Interviewer: The target is an anti-sigma factor antagonist from Streptomyces: MTPPANPHARTRSSGRFTVVEVTGEIDLATADLLAEHLDAASRRETPDVLVDLRRVEFFDCSGLRALCRAEERARRGGGRLRLVVEGRAVRRLLVAARLTDRFPPLAEIPGEEPEFEE

The starting nanobody, numbered sequentially, is: QVQLQESGGGLVQPGGSLRLSCAASGRTDSDPTAGWFRQAPGKGREFVASIIWISDHTDYTDSVKGRFTISRDNAKNTMYLQMNNLKPEDTATYYCARSSSLVGILKEEDFDHWGQGTQVTVSS

Here is the predicted structure of the unmutated complex.
Amino acid sequence: MTPPANPHARTRSSGRFTVVEVTGEIDLATADLLAEHLDAASRRETPDVLVDLRRVEFFDCSGLRALCRAEERARRGGGRLRLVVEGRAVRRLLVAARLTDRFPPLAEIPGEEPEFEE
Amino acid sequence: QVQLQESGGGLVQPGGSLRLSCAASGRTDSDPTAGWFRQAPGKGREFVASIIWISDHTDYTDSVKGRFTISRDNAKNTMYLQMNNLKPEDTATYYCARSSSLVGILKEEDFDHWGQGTQVTVSS
């Protein structure tokens, strides 16, 4: 079941991928809104989840907790969860948390046209 | 504020085991790193073990590697230190601590919140 979009998360399909698009600020007050979508995406049979963080405005350890829980669930279901990341803020957070081996970032969603940024 | 309370200390013979607990009350969700330090009489506090809460990445001081295991239970908001094959040189007051920093935390000054300490004594 795909949850309805909320101010911080929207789930869509892209070929074989389940894409969770993340926007706004993810912190302790909002991480549950992200977690709702991540939980649904990661519970699918053999999930192949891409979490698109390219448009997020702020992301902290509460968001990382949600990602880690969802990644573990996806892996236990025989699938995977990967991140699409642009810019340095999320990358630095992953390095500091020692999560870069677990979440090697992708620059774009595979098989889609790249986003154009100014 | 965060309050930390250690428990599980005691007297044990060399080669024995103890499990220390560190229960947190209050808000800990902004403190991504937890650790254990110890202080022997006449010495400064020294780093023992740390865990990054969200990744379970652990670090240990060399003298305890293979003997001590740090772990956590999120549901109970509690951190543990399993200490096996204890030696007289492990005798110390053990402190749990929490830090808001994620980067390579091996020093006392990097931790923001401290427990009161629990005594571990290893002797014949």

How does it sit?

Designer: Every structure and outcome here is computed, not measured in an assay. In CDR1, the binder's Asp29 makes a backbone hydrogen bond to target Arg65, and Pro32 rests on Cys61. In CDR2, Ile54 lies against target Cys61, Leu64, Arg65 and Ala97, while Ile52 touches Arg98. Ser55 hydrogen-bonds to the Ala97 backbone, and His57 to Arg98. CDR3's Leu102 covers target Cys61, Ala96 and Ala97.

This design is our first reference. Mutations are always in the binder, and any candidate that beats the reference replaces it.

Interviewer: Does p.Phe111Val compromise predicted binding relative to the reference?

Designer: No, it's a predicted improvement, and is kept. Neither side chain at this CDR3 position holds a contact with the target. Binder Ile54 newly reaches target Cys68, so the effect may be indirect.

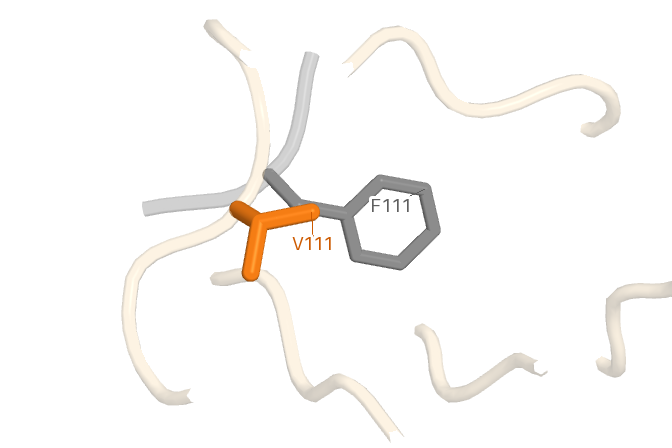
Close-up of p.Phe111Val, with no target residue near enough to draw; throughout the close-ups, old side chains are gray, new ones orange and target residues blue. In every panel, a dashed line is a polar contact in that particular model; the discussion ignores those that don't recur across predictions.

Interviewer: If p.Pro32Trp + p.Val103Phe + p.Glu108Pro were made, would modelled binding suffer?

Designer: Yes, it's expected to suffer, so the reference stays. Pro32 touched target Cys61, while the two CDR3 residues had no lasting contacts. The candidate can't be placed reliably, leaving the cause open.

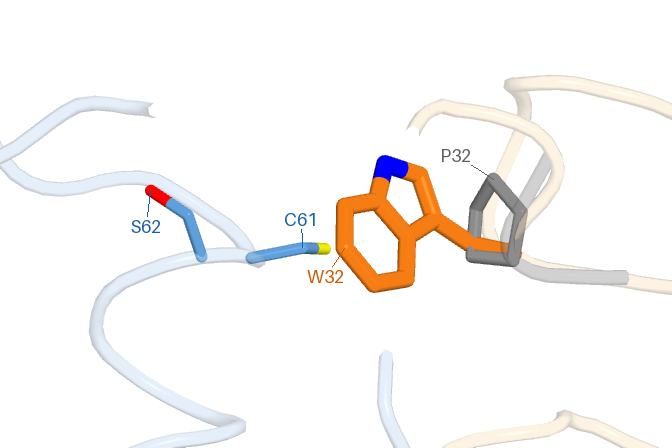
Close-up of p.Pro32Trp with target Cys61 and Ser62.

Interviewer: How does p.Pro32Glu + p.Ile52Trp + p.Leu102Val stack up against the reference?

Designer: Far behind in predicted binding, with no dependable placement. All three original residues touched target Cys61, Ala96 or Ala97. Charge or extra bulk might suit that nonpolar patch poorly, but the mutations can't be separated.

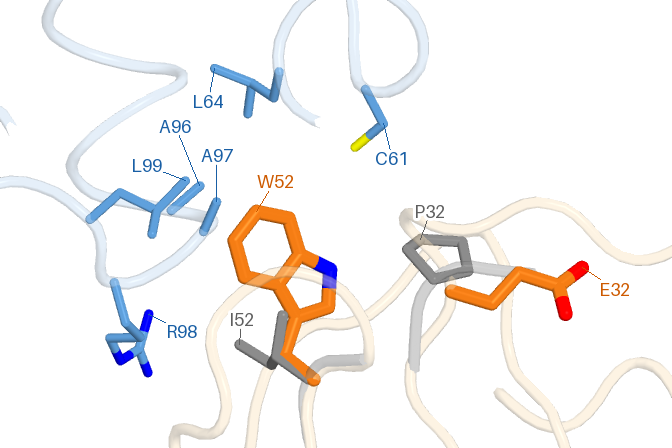
Close-up of p.Ile52Trp and p.Pro32Glu, overlaid on the earlier pose, with target Cys61, Leu64 and Ala96 through Leu99.

Interviewer: Is predicted binding impaired by p.Pro32Trp + p.Trp53Leu + p.Leu102Val?

Designer: Not at all; it's enhanced in the model, and all three carry forward. Trp32 extends beyond target Cys61 to Ser62 and Arg65, plausibly because its broad ring covers more helix. Val102 keeps leucine's contacts, and CDR2 position 53 stays off the target. Trp32 and Val102 each appeared in a losing candidate, so the combination seems to matter.

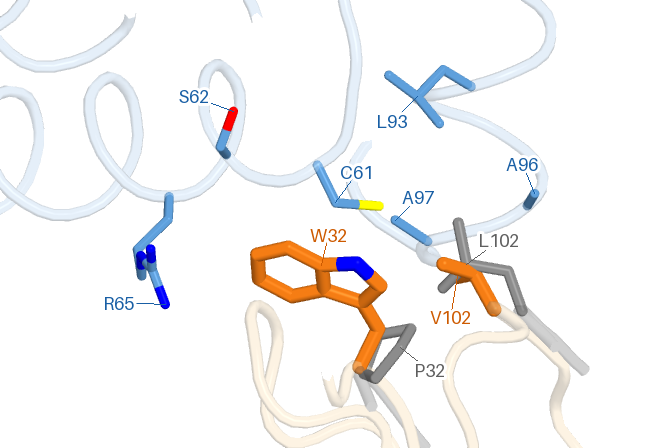
Close-up of p.Leu102Val and p.Pro32Trp with target Cys61, Ser62, Arg65, Leu93, Ala96 and Ala97.

Interviewer: Any predicted binding penalty from p.Ile54Val + p.Val103Phe?

Designer: None, and no bonus either, so the reference stands. The smaller Val54 keeps target Leu64 and Arg65 but loses Cys61, Ala97 and Leu99, and Trp32 loses Ser62 and Arg65. Meanwhile, Phe103 reaches target Cys61, Leu93, Ala96 and Ala97. Gains and losses may cancel.

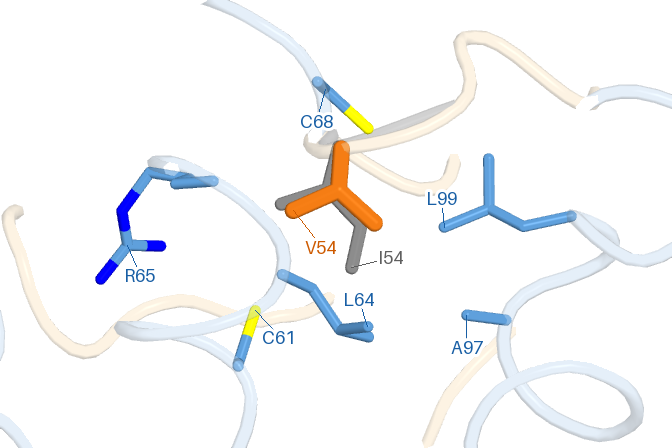
Close-up of p.Ile54Val with target Cys61, Leu64, Arg65, Cys68, Ala97 and Leu99.

Interviewer: Does p.Val103Phe + p.Val111Tyr compromise modelled binding?

Designer: No, it's a large predicted improvement, and becomes the reference. Where valine had no regular partner, Phe103 lies against target Arg92, Leu93 and Ala96. A flat, hydrophobic ring suits those side chains, including arginine's carbon stem. That's the visible gain, although Tyr111, which stays off the target, could contribute.

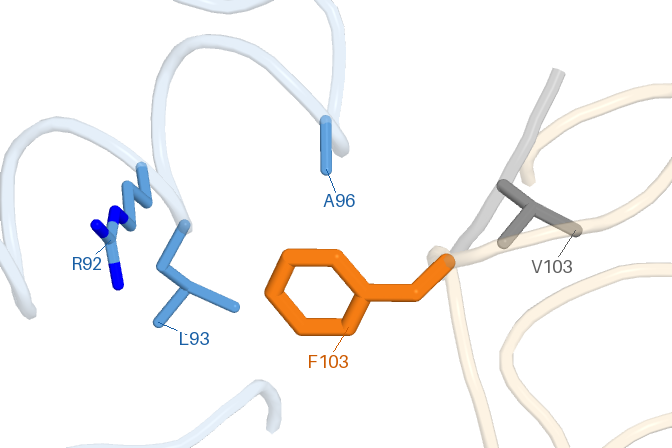
Close-up of p.Val103Phe, with the old binder overlaid on the new pose, beside target Arg92, Leu93 and Ala96.

Interviewer: If p.Ile54Trp + p.His57Glu were made, would predicted binding suffer?

Designer: Yes, it's expected to suffer badly, and the pair is dropped. Ile54 sat against target Cys61 and Leu64, and His57 hydrogen-bonded to Arg98. The new arrangement is uncertain; tryptophan may crowd the helix, or glutamate may be a poor substitute for histidine's ring.

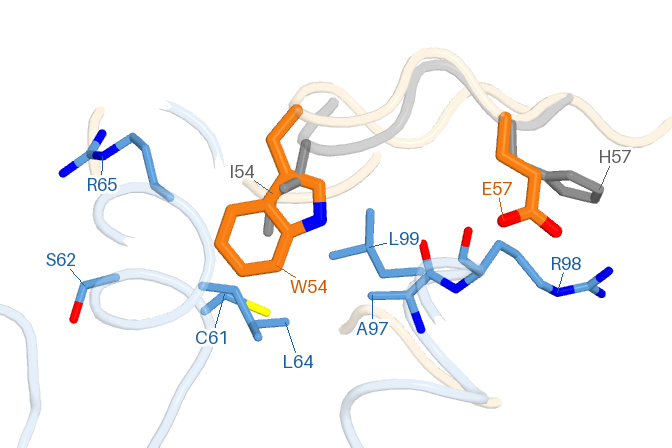
Close-up of p.Ile54Trp and p.His57Glu, overlaid on the earlier pose, with target residues including Cys61, Leu64 and Arg98.

Interviewer: How does p.Asp59Asn + p.Phe103Leu compare with the reference?

Designer: Far behind in predicted binding, so neither stays. Asparagine lacks the charge behind CDR2 Asp59's salt bridge to target Arg98, and leucine lacks the ring that covered Arg92, Leu93 and Ala96. Without a trustworthy pose, either could be responsible.

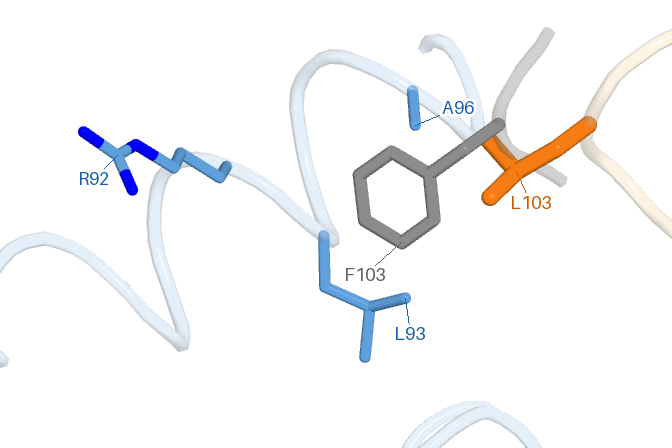
Close-up of p.Phe103Leu with target Arg92, Leu93 and Ala96.

Interviewer: Is modelled binding impaired by p.Ser30Asp?

Designer: No, it's predicted to be preserved, and the reference keeps serine. Both residues only graze target Leu28, so this CDR1 position probably has little at stake.

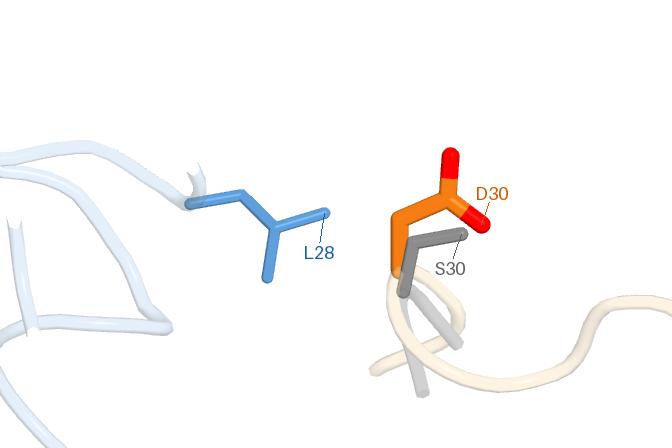
Close-up of p.Ser30Asp with target Leu28.

Interviewer: Any predicted binding penalty from p.Ile54Leu + p.Glu108Pro?

Designer: None; it's a predicted bonus, and both are kept. Leu54 holds target Cys61 and Leu64 and adds Arg65, which Ile54 misses in this reference. Branching farther from the backbone may fit better. Position 108 remains off the target, though proline could stiffen CDR3 and share the credit.

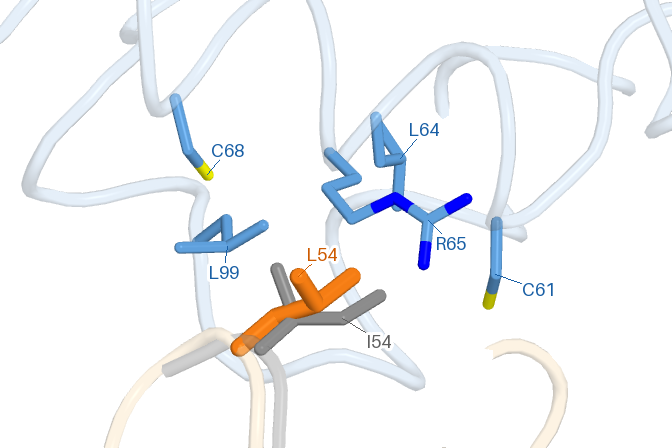
Close-up of p.Ile54Leu with target Cys61, Leu64, Arg65, Cys68 and Leu99.

Interviewer: Does p.Asp31Thr + p.Thr33Val compromise modelled binding?

Designer: No, it's a predicted improvement, giving a new reference. These CDR1 positions flank Trp32, but neither engages the target before or after. The contacts don't explain the gain.

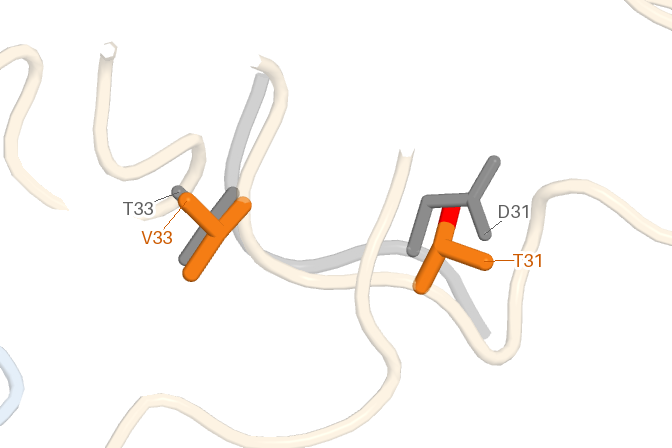
Close-up of p.Asp31Thr and p.Thr33Val, with no target residue near enough to draw.

Interviewer: If p.His57Asp were made, would predicted binding suffer?

Designer: Yes, it's expected to suffer severely, so histidine stays. Asp57 still touches target Arg98, trading histidine's hydrogen bond for a salt bridge, and binder Leu54 gains Leu99. Perhaps the ring's shape and hydrogen bond matter more than pairing charges, which carries a cost in shed water. That would also fit the Glu57 candidate.

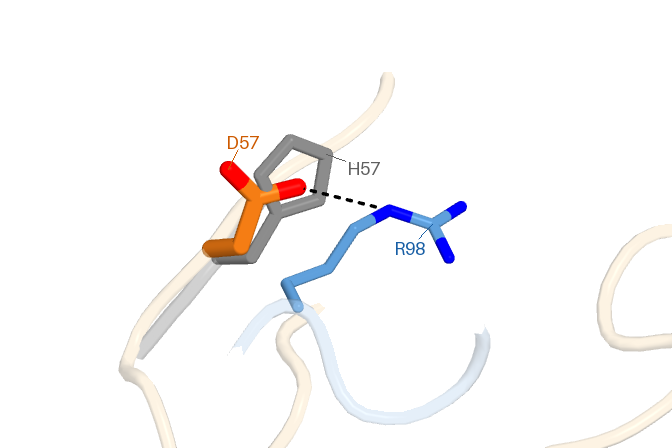
Close-up of p.His57Asp with target Arg98.

Interviewer: How does p.Trp32Arg + p.Phe103Asp stack up against the reference?

Designer: Far behind in predicted binding, and it's discarded. No credible pose emerges. Charges replace the rings covering target Cys61, Ser62 and Arg65 on one side and Arg92, Leu93 and Ala96 on the other. Lost hydrophobic packing is a likely cause, and Arg32 might also repel Arg65.

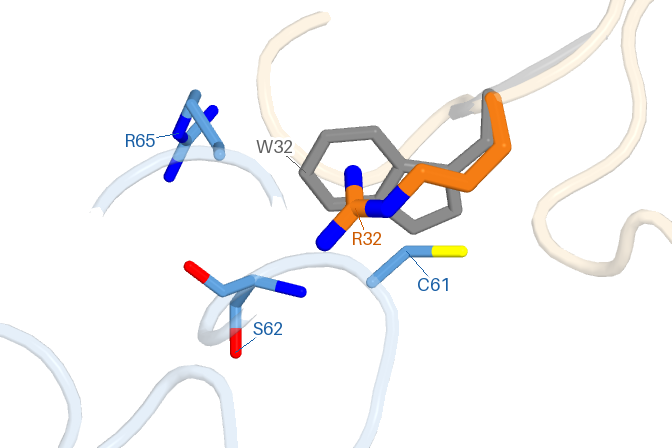
Close-up of p.Trp32Arg, overlaid on the earlier pose, with target Cys61, Ser62 and Arg65.

Interviewer: Is modelled binding impaired by p.Leu54Phe + p.Phe103Met?

Designer: Yes, it's predicted to be impaired, so the reference holds. Phe54 adds target Cys68 and Ala97, and binder Asp59 bridges to Arg98. But Met103 loses Arg92, and binder Ser55 loses its hydrogen bond to Ala97 and its contacts with Arg98 and Leu99. The larger residue at 54 may displace its neighbour.

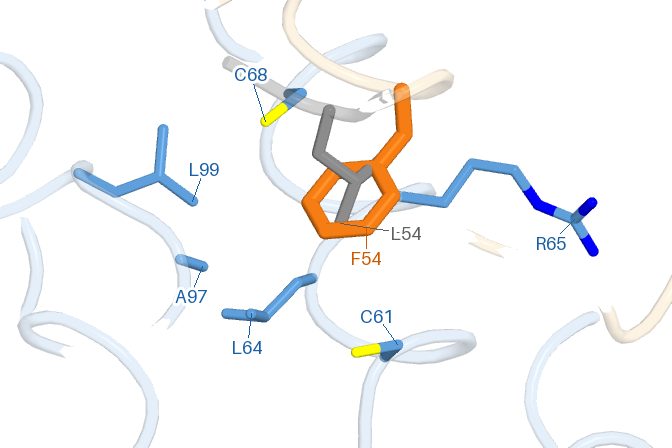
Close-up of p.Leu54Phe with target Cys61, Leu64, Arg65, Cys68, Ala97 and Leu99.

Interviewer: Any predicted binding penalty from p.Ser55Asn + p.Phe103Trp?

Designer: Yes, a heavy predicted penalty, and both are rejected. Ser55 nestled against the target's Ala97 backbone, and Phe103 against the Arg92 helix. Either larger replacement might overfill its space, but the placement is too uncertain to tell.

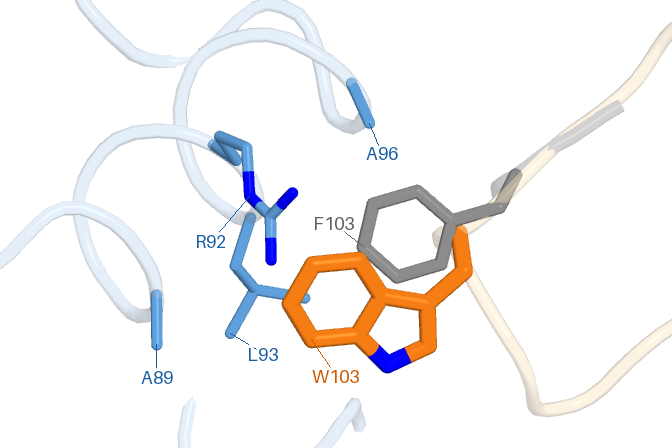
Close-up of p.Phe103Trp with target Ala89, Arg92, Leu93 and Ala96.

Interviewer: Which design comes out best overall?

Designer: The reference established by p.Asp31Thr + p.Thr33Val. Its interface is confidently modelled, and its predicted binding is far better than the starting design's. It also carries Trp32, Leu53, Leu54, Val102, Phe103, Pro108 and Tyr111: QVQLQESGGGLVQPGGSLRLSCAASGRTDSTWVAGWFRQAPGKGREFVASIILLSDHTDYTDSVKGRFTISRDNAKNTMYLQMNNLKPEDTATYYCARSSSVFGILKPEDYDHWGQGTQVTVSS

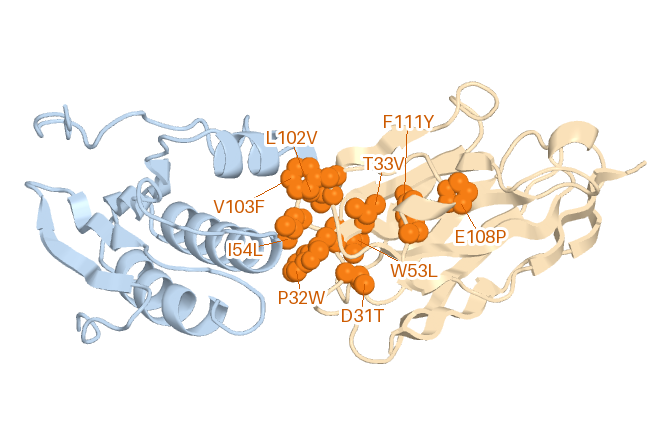
The whole final complex, with the target pale blue, the binder pale orange and side chains differing from the start as orange spheres.

Interviewer: So what does this target want from a binder?

Designer: The predictions favor hydrophobic cover over its helical surface, with hydrogen bonds alongside. That means tryptophan at binder position 32 against Cys61, Ser62 and Arg65, and phenylalanine at 103 against Arg92, Leu93 and Ala96. Aliphatic residues fill in: Leu54 on target Cys61, Leu64 and Arg65, Ile52 on Ala97, and Val102 on Cys61, Ala96 and Ala97.

They also favor keeping the binder's polar anchors: Asp29's backbone hydrogen bond to Arg65, small Ser55 against the Ala97 backbone, and His57 on Arg98.

The clearest thing to avoid is aspartate at 57, despite its salt bridge. Charges at 32 or 103, aromatics at 52 or 54, a larger residue at 55 and other replacements for Phe103 also look unfavorable, though that evidence comes only from combined mutations.